Substitutions in a helical minibinder against CutA

The starting design is a 74-residue, two-helix minibinder lying along the C-terminal stretch of the divalent-cation tolerance protein CutA from Betaproteobacteria.

Target: MTTESGAPGAERELPRPQPVGVTPPDGLLLALTTIGSRQEAESTARTLLEERLVACANLLPGCRSLYLWQGALEEADETLVLFKTTRNRYRAFEERLRALHPYELPEIVAVSPDAVLPAYAAWVIGETRRRLAR

Starting design: SLSSWSPEQKDAFEVELQLAEQELAVGRRYLAEARALYPDESLEGVYEAISAMLGEDDDEIEELKEELAEARAQ

Predicted starting complex, target first:
């Protein structure tokens, strides 16, 4: 009689999960901020576009913000702005946005998209390329 | 002009050109992917517009690289 154990579960390795940073589309970031007035949000976005730090800005008014600050619950009506930019431009974008932003501690958050329509990505990169000064 | 720049300024400018080249290379890779995934003839106008935008930047970079090489030879 065989003493074989038919126990499965020897190692059957699942595909190795992708490490963070291996799969993001090269070069693109979706960045957001919130600004208390739509006029200031629009002025800020126009400046960043003119300076080619972002390719697109979506302004979404009607953002109701609730947050804790120095132990108190705070509430504000804000405009949410979604920017499309690139990893290469992000530090310049962040520094410029911080300087333009009306708050002392602005919300500036960026995420790397898992997927982007490729023609759109190419367009974003082209619209945000560095200006080369002579 | 570039010929009046210090060696340090020329070196820094070369780095900026390299970064610009890297940016455009990523854009070209995405455009190639778009053509491969969505080869519809009706989209070619969009692809050509994006390609023209990236190509203008490539030409500018090549011109500046030649100018920098000339300035370094002075």
């Amino acid at each position: 009689m065989t003493t074989e154990s038919g126990a499965p579960g020897a190692e059957r390795e699942l595909p190795r999960p992708q490490p963070v940073g291996v799969t993001p589309p090269d070069g693109l970031l979706l960045a957001l901020t919130t600004i208390g007035s739509r006029q200031e949000a629009e002025s800020t976005a126009r400046t960043l576009l003119e300076e080619r730090l972002v390719a697109c800005a979506n302004l979404l008014p009607g953002c109701r913000s609730l947050y804790l600050w120095q132990g108190a619950l705070e509430e504000a009506d804000e405009t949410l702005v979604l920017f499309k930019t690139t990893r290469n431009r992000y530090r310049a974008f962040e520094e410029r946005l911080r300087a333009l932003h009306p708050y002392e501690l602005p919300e500036i958050v960026a995420v790397s998209p898992d997927a982007v329509l490729p023609a759109y990505a190419a367009w974003v990169i082209g619209e945000t390329r560095r200006r080369l000064a002579r | 002009s570039l010929s009046s720049w210090s060696p340090e300024q020329k070196d820094a400018f070369e780095v900026e050109l390299q970064l610009a080249e890297q940016e455009l290379a990523v854009g070209r890779r995405y455009l190639a992917e778009a053509r491969a995934l969505y080869p519809d003839e009706s989209l070619e106008g969009v692809y050509e517009a994006i390609s023209a935008m990236l190509g203008e930047d490539d030409d500018e970079i090549e011109e500046l690289k030649e100018e920098l090489a000339e300035a370094r030879a002075q």

Binder Y30, A34, I50 and M53 cover a target helix running from P118 to E127. Along the loop that follows, binder L17, A20 and L64 meet target L132, while binder E23, D57, E60 and E67 form salt bridges with the target's arginines R129, R130 and R134.

The structures and binding effects here are plausible computed estimates, and none has been measured. Each trial modifies the incumbent, the best design so far, and is compared with it.

1. L37→K is predicted to be advantageous and is carried forward. The leucine only grazes target P118, and the lysine has no lasting contact with the target. The contacts don't explain the gain, though a charged side chain may suit this peripheral spot better than a hydrophobic one.

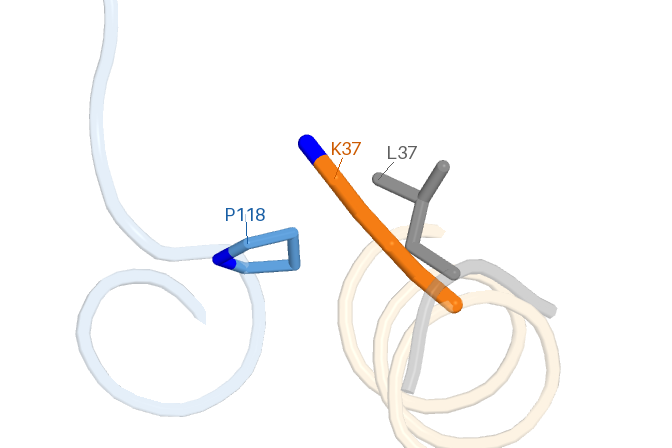
L37→K near target P118, with the old side chain gray, the new one orange and target residues blue. These views use one predicted model apiece and draw its polar contacts as dashes; a bond that most other predictions lack is treated as absent in the text.

2. D57→W makes the design more likely to bind, by the model, and is kept. The aspartate in the second helix forms a salt bridge with target R129. Tryptophan gives that up but still lies against the arginine, and also reaches target I125 and G126. Covering the end of this target helix with a broad ring seems to be worth more than the charge pair.

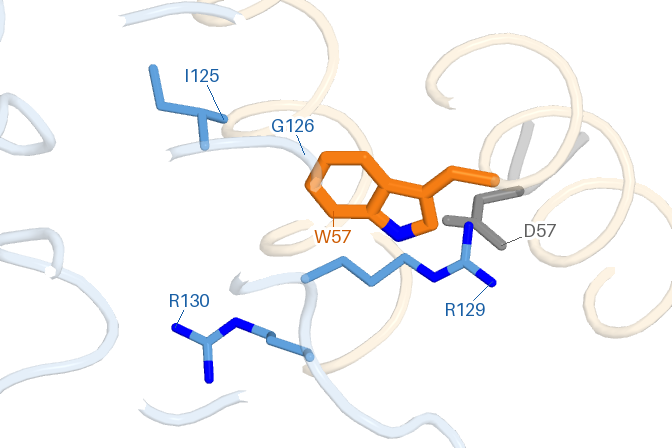
D57→W with target I125, G126, R129 and R130.

3. Y30→R + E33→A + L64→I is predicted to be tolerated, with no real change, so the incumbent stays. Arginine keeps the tyrosine's contacts with target A121 and A122 but loses P118 and I125, and the alanine hardly reaches target P118. Isoleucine preserves the contacts with target L132 and R134. Binder F13 joins it there, and binder E23 gains a hydrogen bond to target N88, so gains may be offsetting losses.

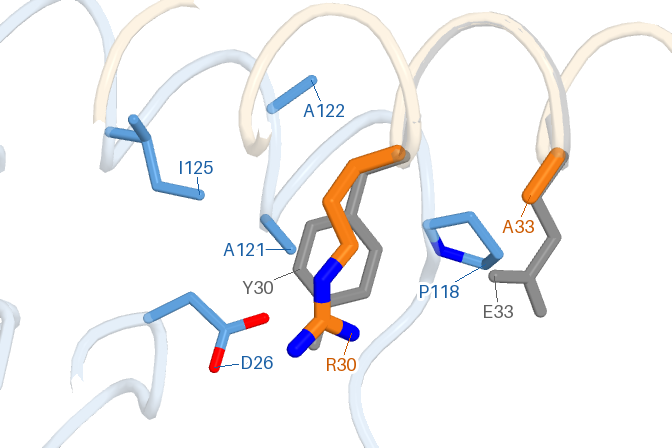
Y30→R and E33→A near target P118, A121, A122 and I125, with the old binder laid onto the new pose.

4. Y30→H + A34→P + E67→N is predicted to be severely damaging and is dropped. The model finds no reliable placement for the binder, so the new contacts can't be read. Beforehand, Y30 and A34 cover the target helix around P118, and E67 pairs with target R134. Proline within the first helix is a natural suspect because it breaks backbone hydrogen bonding, but its effect isn't isolated.

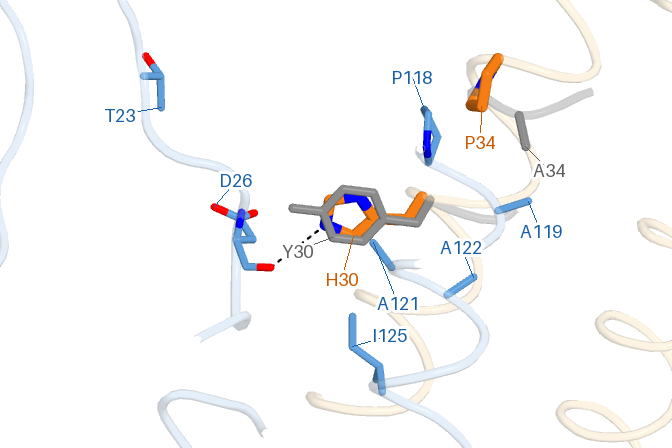
Y30→H and A34→P near target P118, A119, A122 and I125.

5. With L54→A, binding is far less likely, by the model, and the leucine stays. It only brushes target A122 and G126, yet with alanine in its place, binder Y47 loses target A119 and binder W57 loses target I125 and G126. The leucine probably supports its neighbours and holds the second helix in position, which would make it more important than its direct contacts suggest.

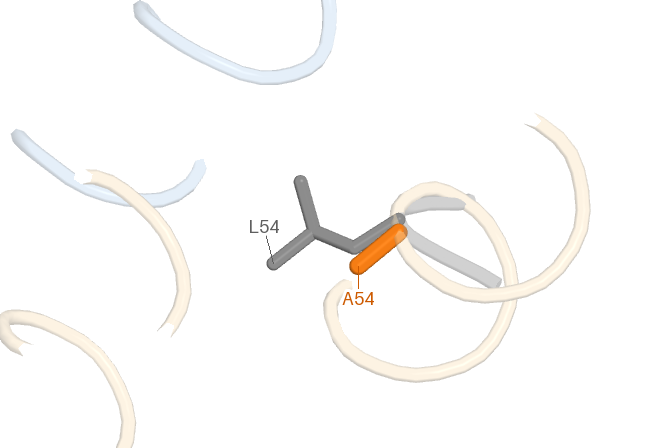
L54→A, with the old binder laid onto the new pose and no target residue close enough to draw.

6. L17→F + L54→M + L64→I is predicted to be damaging and is discarded. Positions 17 and 64 keep their target partners, methionine settles against target A122, and binder F13 picks up target L132. The contacts don't account for the decline. L64→I also appears in the neutral trial 3, which points tentatively toward the other substitutions.

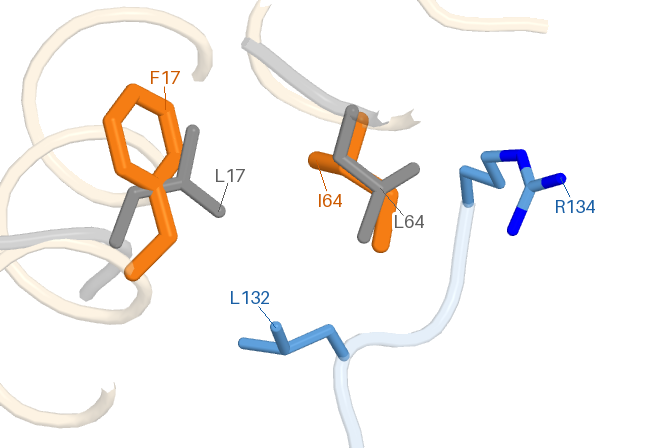
L64→I and L17→F beside target L132 and R134.

7. M53→L + L54→Y leaves the design less likely to bind, by the model, and is not kept. Leucine at 53 retains target G126 and makes a backbone hydrogen bond to R129, but loses the methionine's contacts with W123 and E127. The tyrosine meets target A122 and hydrogen bonds to its backbone. Although binder E60 gains target L132, binder V26, Y47 and W57 all lose contacts along the target helix, suggesting that the bulky ring may disturb the fit.

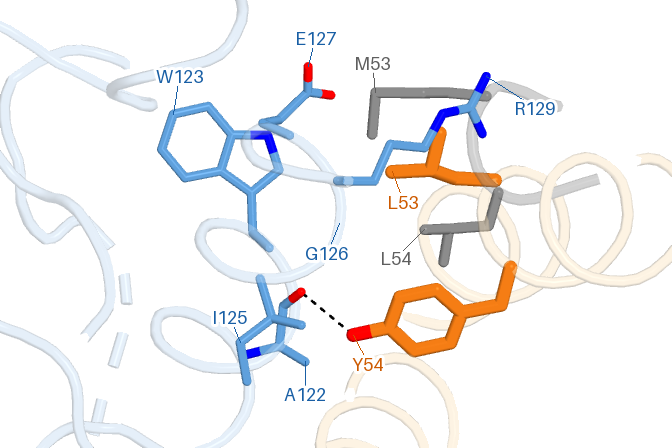
M53→L and L54→Y along target A122, W123, G126, E127 and R129.

8. The model predicts S42→P + L64→G to be advantageous, and this becomes the incumbent. Position 42, at the start of the second helix where proline often fits well, has no stable target contact before or after. Glycine gives up the leucine's hold on target L132 and R134, barely reaching the latter, and binder A20 also loses L132. Binder F13 now lies against both, and binder R29 forms a salt bridge with target D26. The target's tail may be settling differently, but neither substitution can be credited alone.

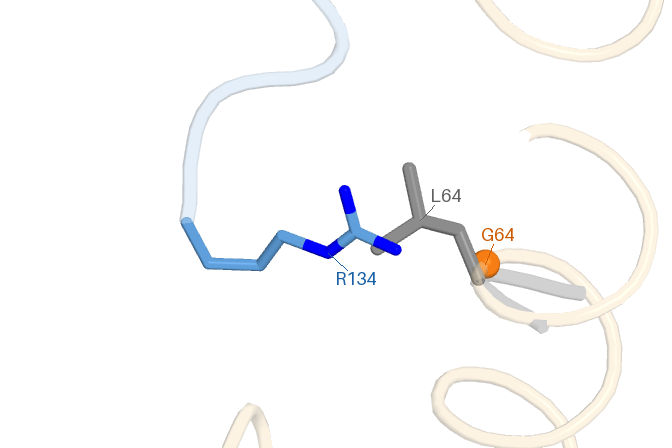
L64→G near target R134, with the old binder laid onto the new pose.

9. E33→V is predicted to be tolerated but no improvement, and the glutamate stays. Valine keeps the contact with target P118 and adds target P19. This first-helix position appears to accept either a charged or a nonpolar side chain.

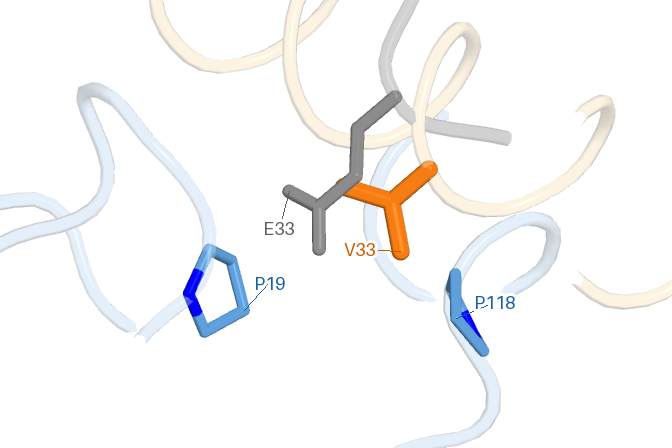
E33→V with target P19 and P118.

10. By the model, L19→D + G27→L is much less likely to bind, so it is dropped. Aspartate loses the leucine's contact with target R130 despite their opposite charges. Where glycine only skims target A122 and I125, the new leucine presses on both and on target P25, and the binder shifts. Binder E16 trades its salt bridge with target R130 for contacts with L132 and A133, while binder F13 and E23 lose target L132 and N88, respectively. Crowding at 27 could be responsible, as could the loss at 19.

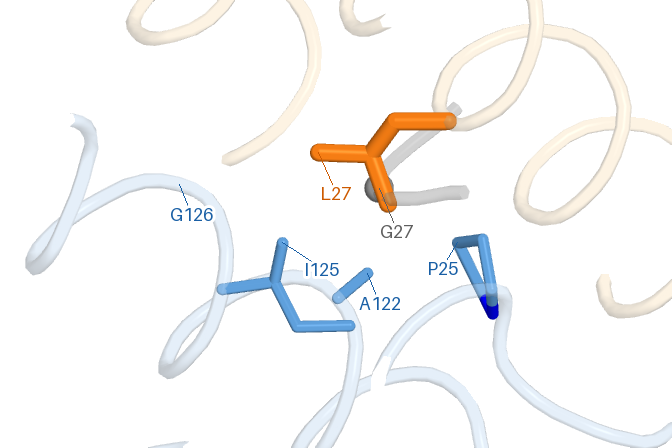
G27→L among target P25, A122, I125 and G126.

11. E63→Q leaves the modelled likelihood of binding about the same and is not adopted. Both side chains sit at the fringe of target R134, so this charge in the second helix seems to contribute little in this design.

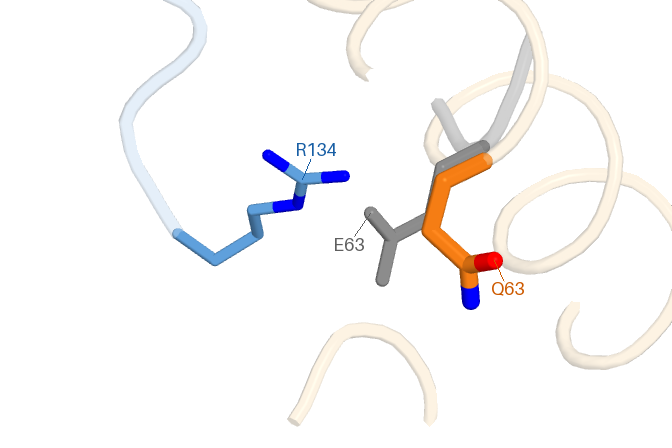
E63→Q near target R134.

12. F13→I + A34→E is predicted to be highly damaging and is set aside. Isoleucine only grazes target L132 and A133, whereas the phenylalanine rests on L132 and R134. Binder L2 also loses target R134, and binder V26 loses target D26. Glutamate keeps the alanine's contacts with target P118 and A119 and hydrogen bonds to the A119 backbone, while binder Y30 gains target P25 and D26. Losing the ring, or putting a charge against a nonpolar patch, may outweigh these additions.

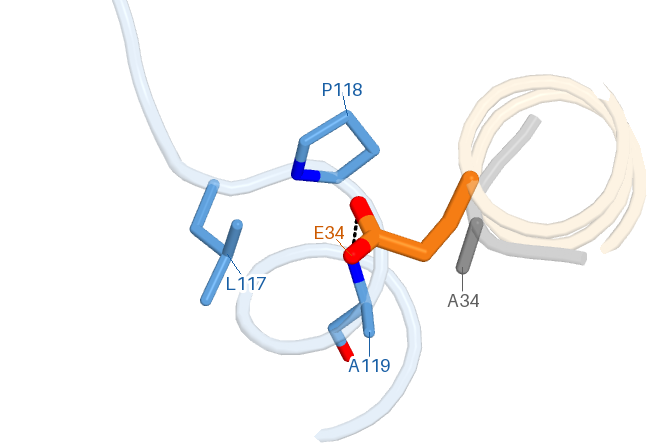
A34→E beside target L117, P118 and A119.

13. E63→A is tolerated in the prediction, with no clear gain, and the incumbent stands. Alanine, like glutamate, is only marginally in touch with target R134. Together with trial 11, this suggests that neither charge nor length matters much here.

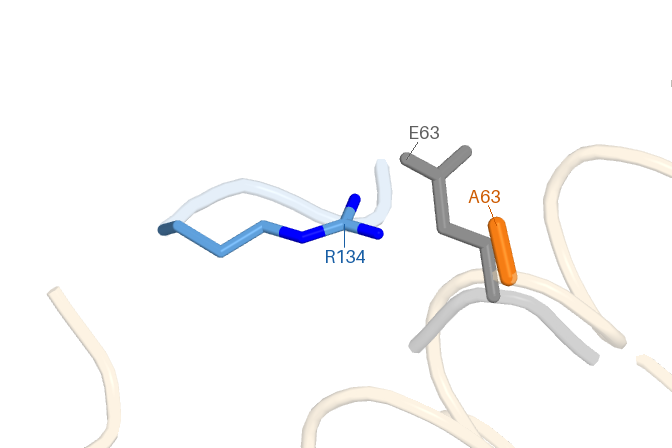
E63→A near target R134.

14. Binding becomes less likely, by the model, with E23→S + R29→K + Y30→A, which is not carried forward. Serine hydrogen bonds to target N88 but loses the salt bridge with R130, and lysine fails to keep the one with target D26. Alanine retains only target A122 from the tyrosine's broad footprint. Binder L19 and V26 also come away from target R130 and I125. The first helix seems to loosen overall, with no single cause identifiable.

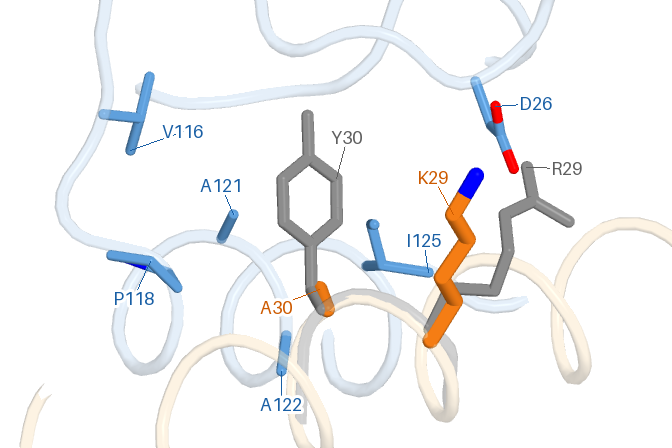
Y30→A and R29→K near target D26, P118, A121, A122 and I125.

15. A49→S + M53→N + E60→D is predicted to be advantageous and replaces the incumbent. Position 49 stays clear of the target. Asparagine exchanges the methionine's packing on target W123, G126 and E127 for a hydrogen bond to the G126 backbone, and its own backbone bonds to target R129. Position 60 switches its salt bridge from target R129 to R134, and binder I61 gains target L132. Asparagine may suit the exposed backbone where the target helix ends, though the substitutions are only tested together.

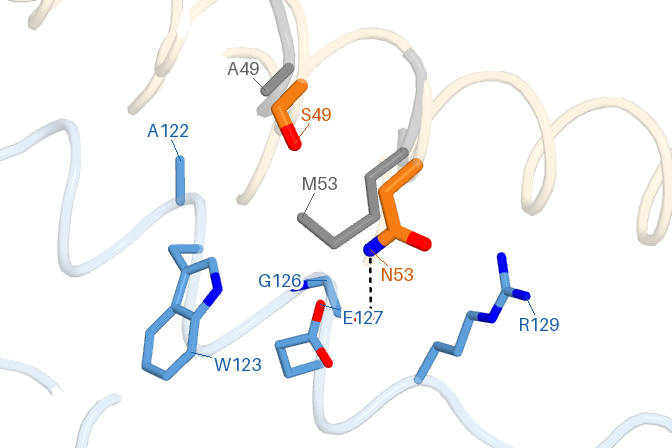
M53→N and A49→S near target A122, W123, G126, E127 and R129.

16. For E23→W the model predicts a tolerated, essentially neutral change, and the glutamate is retained. Tryptophan loses the salt bridge with target R130, keeps N88, and adds target G27 and R87. Binder N53 also loses its bond to the target G126 backbone. New packing may roughly compensate for the lost polar contacts.

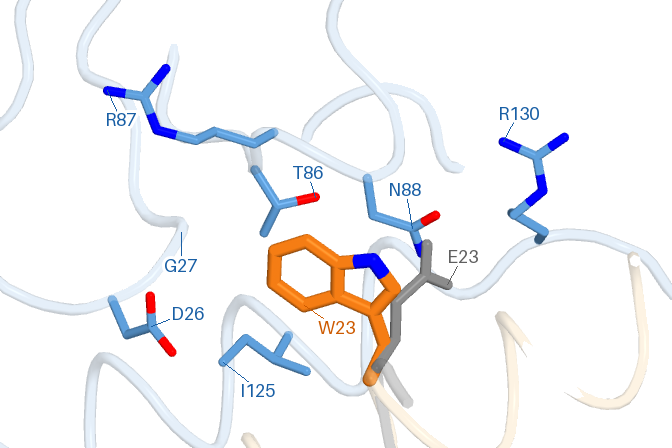
E23→W among target G27, R87, N88 and R130.

The best design comes from trial 15 and carries L37→K + S42→P + A49→S + M53→N + D57→W + E60→D + L64→G. By the model, it is far more likely to bind than the start, and its interface is confidently predicted.

Final design: SLSSWSPEQKDAFEVELQLAEQELAVGRRYLAEARAKYPDEPLEGVYESISANLGEWDDDIEEGKEELAEARAQ

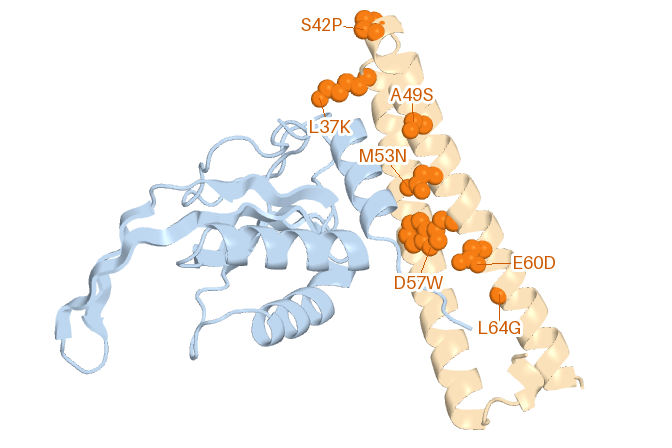
The final complex, with the target pale blue, the binder pale orange and side chains that differ from the start as orange spheres.

Against this target, the predictions favor nonpolar coverage of the helix from P118 to G126, supplied by binder V26, Y30, A34, Y47, I50 and W57, with leucine at 54 as likely support. A large ring at binder 57 is preferred to aspartate, and asparagine at 53 can engage the backbone at that helix's end. Along the target's tail, the favored design sets binder F13, L17 and I61 against L132, pairs binder E16 and E23 with R130, and places binder D60 and E67 at R134. Binder positions 23, 33 and 63 have latitude, and lysine is preferred to leucine at 37.

The clearest thing to avoid is shrinking binder L54 to alanine. Bulk at 27, proline or charge at 34, aspartate at 19, and loss of the ring at 13 are also suspect, though each is seen only in combination with other substitutions.